The starting design is a 74-residue minibinder that lays its second and third helices against the GST C-terminal domain of eukaryotic translation elongation factor 1 epsilon-1 from Cricetulus griseus. Every structure and binding outcome here is a computer prediction, not a measurement.

Target: HLVKQASKEHLLGSTAEEKALVQQWLEYRITQVDGHSSKEDTHTLLKDLNSYLEDKVYLAGYNITLADILLYYGLHRFIVDLTVQEKEKYLNVSRWFCHIQHYPDIRQHLSSVVFIKNRLYANS

Starting binder: SLQMKIMMEKLEEVKKEFIDKGMSEEDAEIILRALFILYRADAREGITAEQFAKNFRPFVKFIIRFLEEEEANQ

Predicted starting complex, target first:
């Protein structure tokens, strides 16, 4: 009962359109996140993602999905190395990443990334 | 390769677990694809299929808990 709702409404996307979007984000991870390591590539990726997340809590629809989980795992190595100023520059990514890492079963073996200034976001 | 064969066997076991607990084959395949994407990235960093399975076992258990809760609620 709960699994059908979770599978349909949350994890894989709630509609056919959201399911397609989730799968597009899986491909995005392969093509745009994995294998790229230059600092310039990383900042371009973060800038684009930051713009996408301006008005969104989740990457696909209104619930956590595989898209959020896979992008969280794929971006962790980049986010962990950001300075405070860089985290503020990519504020929407930082808000999103902080939100996802607080899900109890998602962070797993990864270190928690410290976000110092929700205060700056809250004051803007 | 041997590591790829090991990973495919582990993914097949996970798929069977999901299906046995009531997940559609279509949905199970999407989750397995996600796990495979995660594995390919870790394998590039030298992580073995065995270590990957240990690292992401809590994620698999998370899915299984949802399936078990539905079964118990029936």
């Amino acid at each position: 009962h709960l699994v059908k709702q979770a599978s349909k409404e949350h994890l894989l996307g709630s509609t056919a359109e959201e399911k397609a979007l989730v799968q597009q984000w899986l491909e995005y991870r392969i093509t745009q996140v994995d294998g790229h390591s230059s600092k310039e590539d990383t900042h371009t990726l973060l800038k684009d993602l930051n713009s996408y997340l301006e008005d969104k809590v989740y990457l696909a629809g209104y619930n956590i999905t595989l898209a959020d989980i896979l992008l969280y795992y794929g971006l962790h190595r980049f986010i962990v190395d950001l300075t405070v100023q860089e985290k503020e520059k990519y504020l929407n990514v930082s808000r999103w990443f902080c939100h996802i890492q607080h899900y109890p079963d998602i962070r797993q073996h990864l270190s928690s990334v410290v976000f110092i200034k929700n205060r700056l976001y809250a004051n803007s | 390769s041997l590591q790829m064969k090991i990973m495919m066997e582990k993914l097949e076991e996970v798929k069977k677990e999901f299906i046995d607990k009531g997940m559609s084959e279509e949905d199970a395949e999407i989750i397995l694809r996600a796990l495979f994407i995660l594995y390919r990235a870790d394998a590039r960093e030298g992580i073995t299929a065995e270590q990957f399975a240990k690292n992401f076992r809590p994620f698999v258990k998370f899915i299984i808990r949802f399936l078990e809760e539905e079964e118990a609620n029936q």

On binder helix 2, Asp27 and Ile30 rest on target Leu12, while Ala34, Ile37 and Leu38 gather around target Leu70. On helix 3, Phe59 meets target Ile69, Phe62 lies against target Asp105, and Ile63 touches target Leu11. Binder Arg33 and Arg65 form salt bridges with target Glu27 and Asp105, respectively. Each round alters the incumbent, the best design so far.

## Round 1: position 70

Glu70Ala, late in helix 3, comes out behind the starting design in the prediction. The glutamate has no stable target contact and the variant cannot be placed reliably, so the contacts offer no explanation.

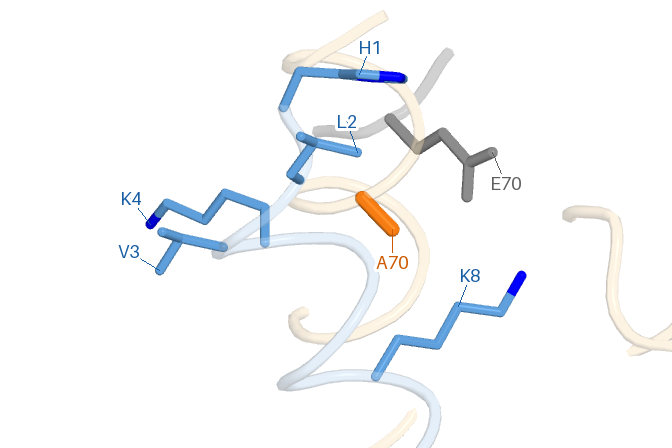
Glu70Ala near target Lys4 and Lys8, with the old side chain gray, the new one orange and target residues blue. The close-ups each come from a single predicted structure, whose polar contacts are dashed; a bond that most other predictions lack is treated as absent in the text.

## Round 2: position 62

With Phe62Lys, the modelled interaction gets much weaker. A lysine might seem a natural partner for target Asp105, but the variant finds no dependable binding position. The ring's broad packing surface probably matters more than charge pairing.

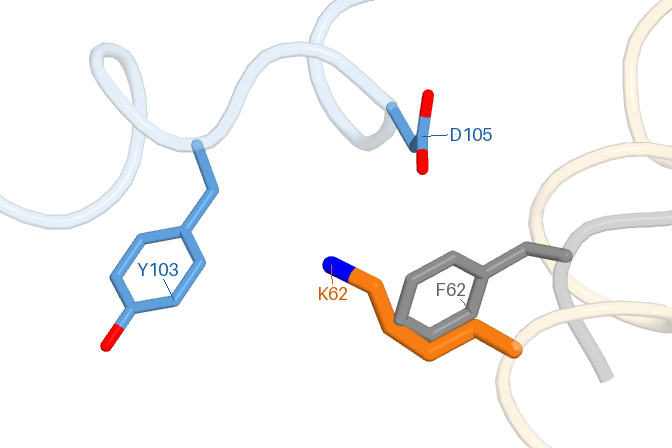
Phe62Lys beside target Tyr103 and Asp105.

## Round 3: position 44

Arg44His leaves the prediction about level and is not kept. This helix 2 arginine only grazes target Asp34 and Gly35, and histidine makes no lasting contact, so there seems little to lose.

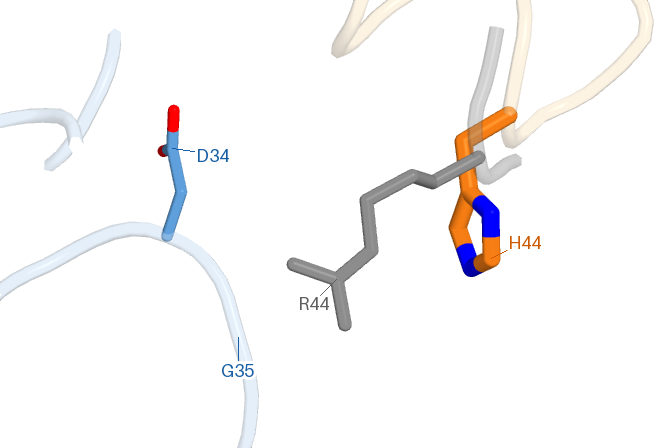
Arg44His near target Asp34 and Gly35.

## Round 4: position 59

Phe59Leu comes out far ahead in the prediction and becomes the incumbent. Both side chains sit against target Ile69, so the difference is presumably fit: leucine stays hydrophobic but is smaller and more adaptable than a rigid ring.

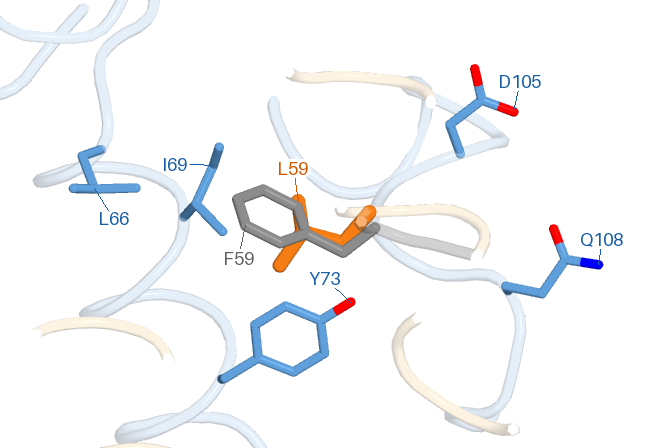
Phe59Leu among target Leu66, Ile69 and Tyr73.

## Round 5: positions 67 and 70

Together, Leu67His and Glu70Ala make the modelled interaction much stronger, and both are carried forward. Position 67 has no steady partner before or after, and position 70 merely goes from brushing target His10 to brushing target Glu9.

Elsewhere, binder Asp27 gains a hydrogen bond to target His10, and Phe62 reaches target Leu11, suggesting an indirect effect on how the helices settle. Glu70Ala alone was unfavorable, but in a different background, so neither substitution can take the credit.

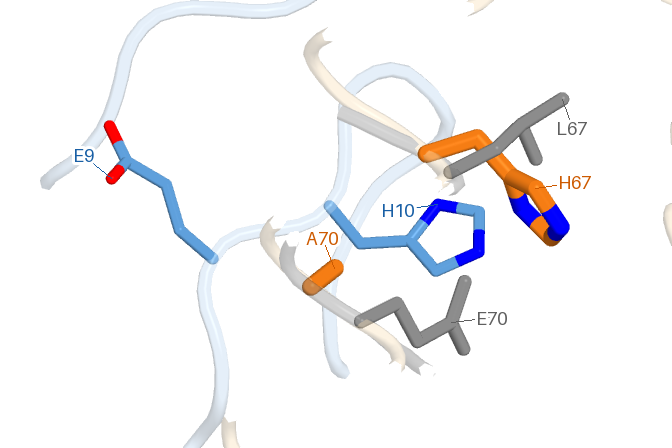
Leu67His and Glu70Ala with target Glu9 and His10.

## Round 6: positions 62 and 74

Phe62Asn with Gln74Phe falls far behind in the prediction. Asn62 stays against target Asp105 but loses target Leu11, while the binder's last residue trades packing against target Lys8 for a glancing touch on target His1. Binder Asp27 and Phe66 also lose contacts. Removing the ring at 62 is the likelier cause, given round 2, though it is not isolated here.

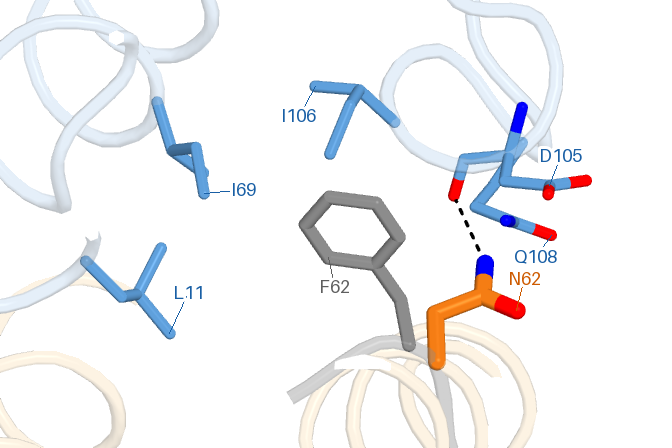
Phe62Asn among target Leu11, Asp105 and Ile106.

## Round 7: positions 30 and 37

Combining Ile30Met and Ile37Tyr weakens the modelled interaction sharply. Met30 keeps its partners and adds target Val22, but Tyr37 gives up target Arg29 and Leu70, and the binder's Arg33 salt bridge breaks. The bulky tyrosine may keep helix 2 from seating closely, although methionine could contribute.

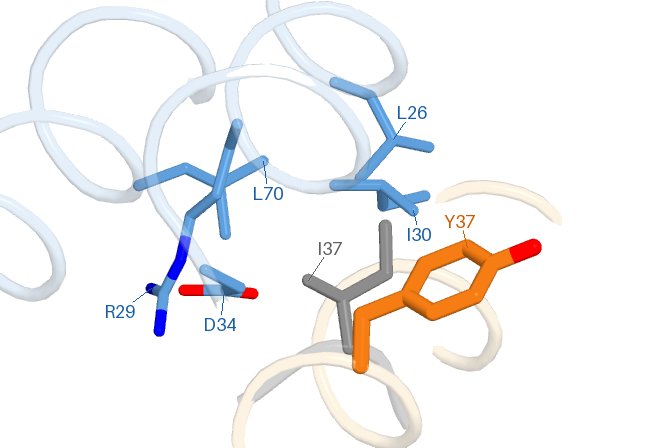
Ile37Tyr with target Leu26, Arg29, Ile30 and Leu70.

## Round 8: position 59

Leu59Glu lands far behind in the prediction, with no reliable placement on the target. Leucine lies against target Ile69, and a carboxylate there would probably shed water without finding a compensating partner.

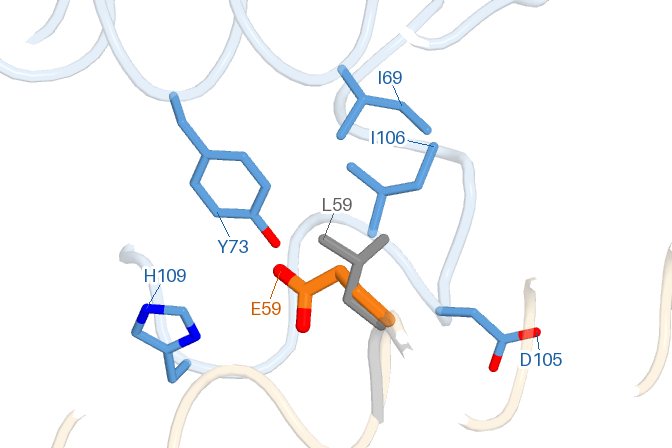
Leu59Glu, laid onto the incumbent's pose, near target Ile69, Tyr73 and Asp105.

## Round 9: positions 38 and 66

With Leu38Gln and Phe66Lys, the modelled interaction gets stronger, and both join the incumbent. Gln38 lets go of target Leu70, stays against target Tyr73 and hydrogen-bonds to target Arg29. Lys66 loses the ring's contacts with target His10 and Ile64 but keeps target Leu11 and forms a salt bridge with target Glu9.

Binder Leu59 also reaches target Tyr73, while Asp27 loses its hydrogen bond and Ile37 leaves target Leu26. Both new side chains offer a carbon stem and a polar tip, which plausibly suits sites where hydrophobic surface borders a charge. Their separate contributions are unknown.

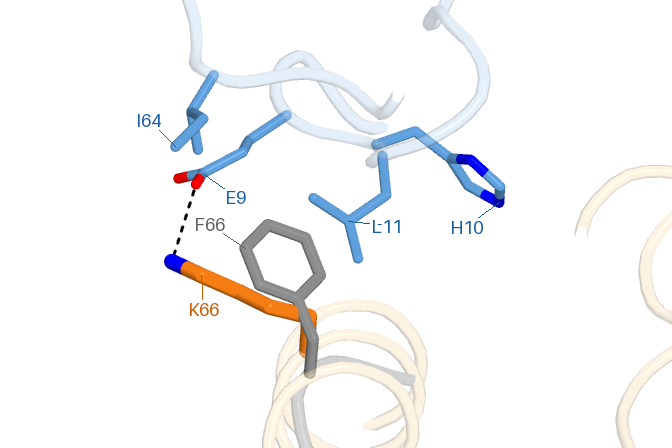
Phe66Lys beside target Glu9, His10, Leu11 and Ile64.

## Round 10: positions 59 and 66

Leu59Ala plus Lys66Leu comes out behind in the prediction. Alanine loses target Ile69 and scarcely reaches target Tyr73, while Leu66 cannot pair with target Glu9 and only skims target Leu11. Either loss could account for the result.

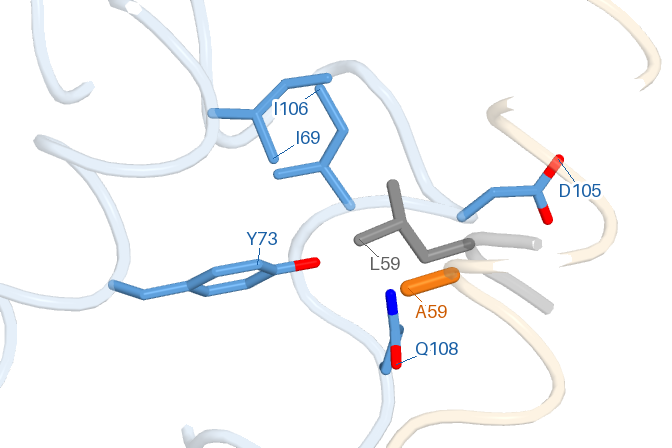
Leu59Ala near target Ile69, Tyr73 and Asp105.

## Round 11: positions 38 and 59

Gln38Trp and Leu59His leave the modelled interaction much weaker. Trp38 retains target Tyr73 but forfeits the hydrogen bond to target Arg29. His59 hydrogen-bonds to the target's Tyr73 and Ile106 backbone, yet leaves target Ile69, and binder Phe56 comes off target Tyr73 and His109. The new polar contacts apparently do not repay these losses.

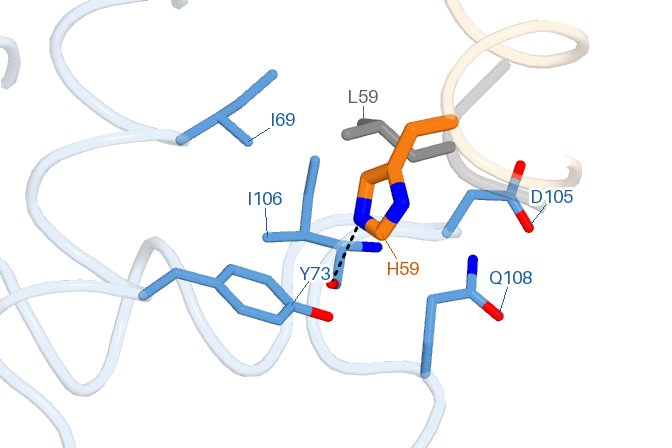
Leu59His among target Ile69, Tyr73, Ile106 and Gln108.

## Round 12: position 51

Gln51Glu makes little difference to the prediction, so the incumbent stays. Neither side chain engages the target from this spot on helix 3. A salt bridge from binder Asp27 to target Lys19 disappears without evident cost.

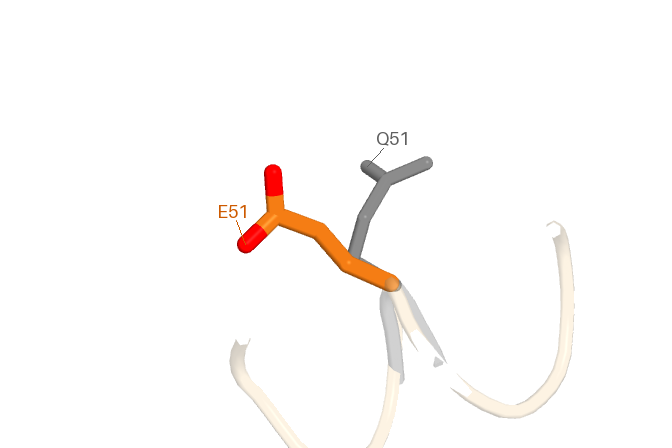
Gln51Glu, with no target residue close enough to draw.

## Round 13: positions 33 and 65

Arg33Gln with Arg65Gln roughly ties the incumbent in the prediction and is set aside. The salt bridges to target Glu27 and Asp105 both go, leaving only a faint touch from Gln65. Such pairs may be worth little when water can satisfy the charges instead.

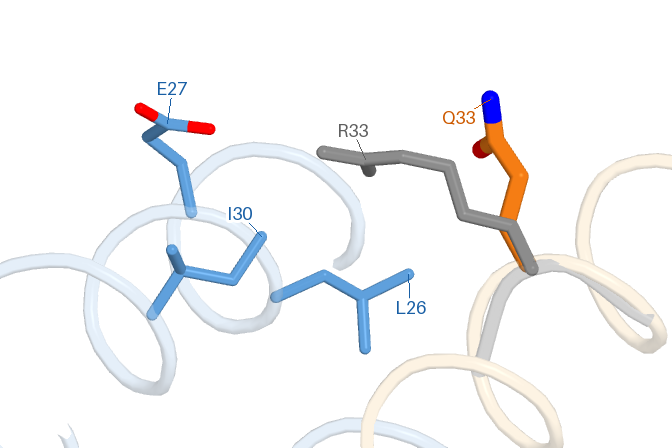
Arg33Gln near target Leu26, Glu27 and Ile30.

## Round 14: positions 63 and 71

After Ile63Lys and Glu71Asp, the modelled interaction is far weaker. Ile63 packs against target Leu11, whereas lysine only grazes it and target Lys8. Binder Phe62 also loses target Tyr103 and Ile106, and Lys66 loses its salt bridge. Position 71 hardly meets the target either way, so I suspect the charge at 63 unsettles helix 3.

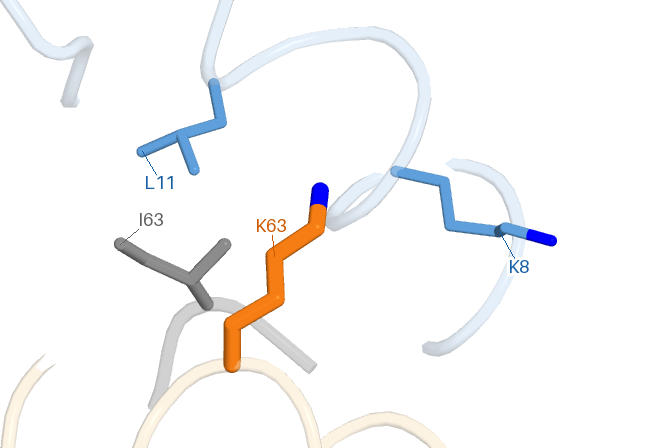
Ile63Lys beside target Lys8 and Leu11.

## Round 15: positions 33 and 56

Arg33Ala and Phe56Tyr leave the modelled interaction essentially unchanged, and neither is kept. Tyrosine preserves the ring's contacts with target Tyr73 and His109. Alanine drops the bridge to target Glu27, which again looks dispensable.

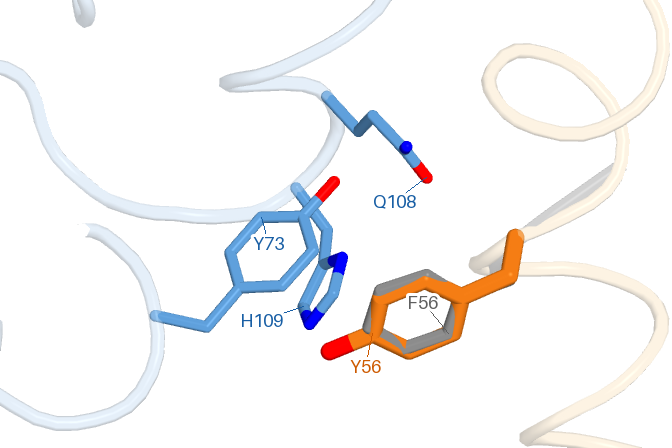
Phe56Tyr with target Tyr73, Gln108 and His109.

## Round 16: position 56

Phe56Met runs about even in the prediction and does not displace the incumbent. Methionine holds target Tyr73 but not target His109, while binder Pro58 picks up target Asp105. An aromatic ring seems optional here.

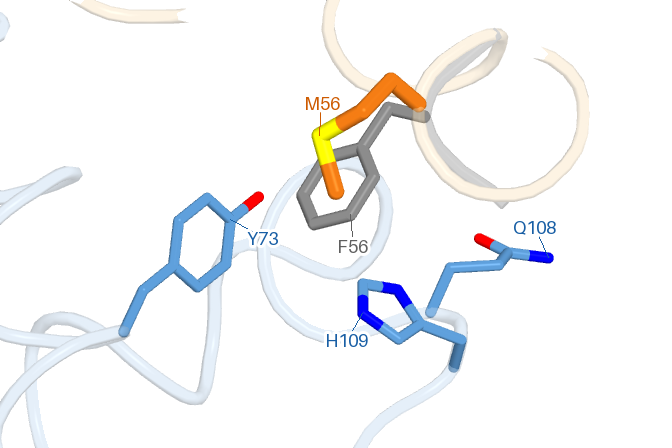
Phe56Met near target Tyr73, Gln108 and His109.

## Round 17: positions 30 and 59

Ile30Leu paired with Leu59Lys falls behind in the prediction. Leu30 keeps its neighbors and adds target Leu26. Lys59 hydrogen-bonds to target Tyr73 and Gln108 but abandons target Ile69, and binder Phe56 loses its packing. The resemblance to His59 points toward position 59, without proving it.

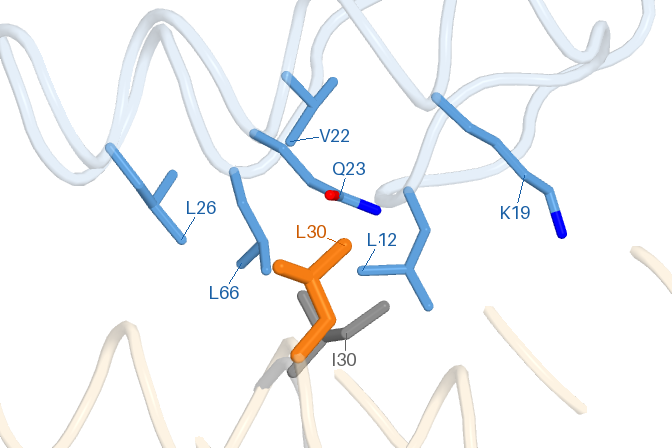
Ile30Leu among target Leu12, Gln23 and Leu26.

## Round 18: position 74

Gln74Tyr has no appreciable effect on the modelled interaction and is not retained. The terminal glutamine now has no steady partner, and tyrosine only brushes target Lys4 and Gln5, probably too lightly to matter.

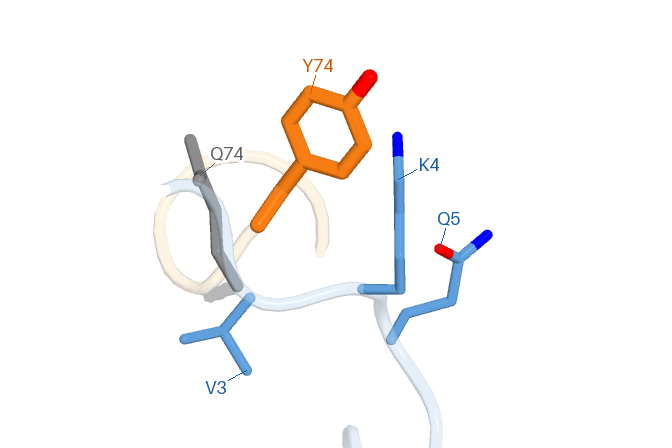
Gln74Tyr near target Val3, Lys4 and Gln5.

## Round 19: positions 38 and 56

Gln38Phe with Phe56Met comes out far behind in the prediction. Phe38 contacts target Ile69, Leu70 and Tyr73 but loses the hydrogen bond to target Arg29. Met56 disengages, and binder Leu59 loses target Tyr73. Since Phe56Met alone was neutral, the ring at 38 is implicated, alone or in combination, perhaps because it crowds its neighbors.

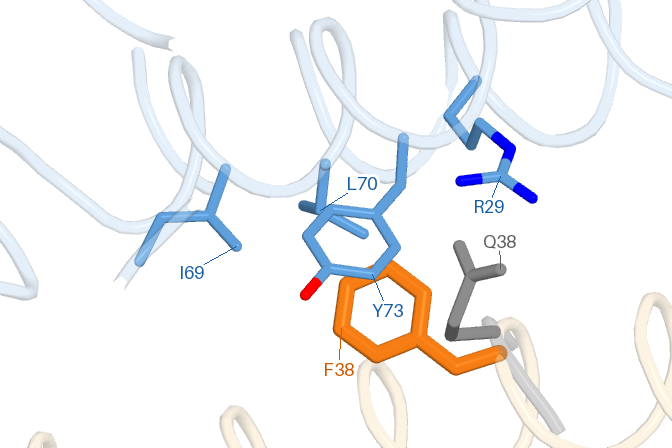
Gln38Phe among target Arg29, Ile69, Leu70 and Tyr73.

## What the target asks of a binder

The best design is the one from round 9, far ahead of the start in the prediction. It carries Leu38Gln, Phe59Leu, Phe66Lys, Leu67His and Glu70Ala.

Final binder: SLQMKIMMEKLEEVKKEFIDKGMSEEDAEIILRALFIQYRADAREGITAEQFAKNFRPLVKFIIRKHEEAEANQ

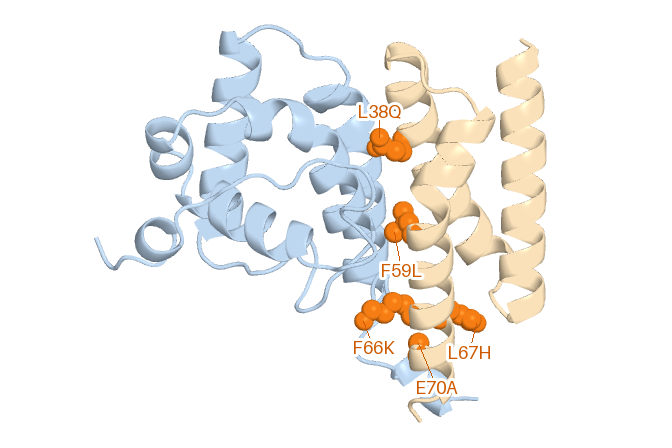
The final complex, with the target pale blue, the binder pale orange and side chains that differ from the start as orange spheres.

The predictions favor a hydrophobic core on binder helix 3: leucine at 59 against target Ile69 and Tyr73, phenylalanine at 62 among target Leu11, Tyr103, Asp105 and Ile106, and probably isoleucine at 63 against target Leu11. On helix 2, Ile37 appears worth keeping against target Leu70. Beside this core, they favor side chains that both pack and make a polar contact, Gln38 toward target Arg29 and Lys66 toward target Glu9. Those two are supported as a pair, as are His67 and Ala70, which hardly touch the target.

Binder positions 33, 44, 51, 65 and 74 tolerate change, and 56 accepts tyrosine or methionine. The predictions argue against charge or phenylalanine at 59 and against removing the ring at 62. On the weaker evidence of paired substitutions, they also disfavor alanine or histidine at 59, lysine at 63, and aromatic bulk at 37 or 38.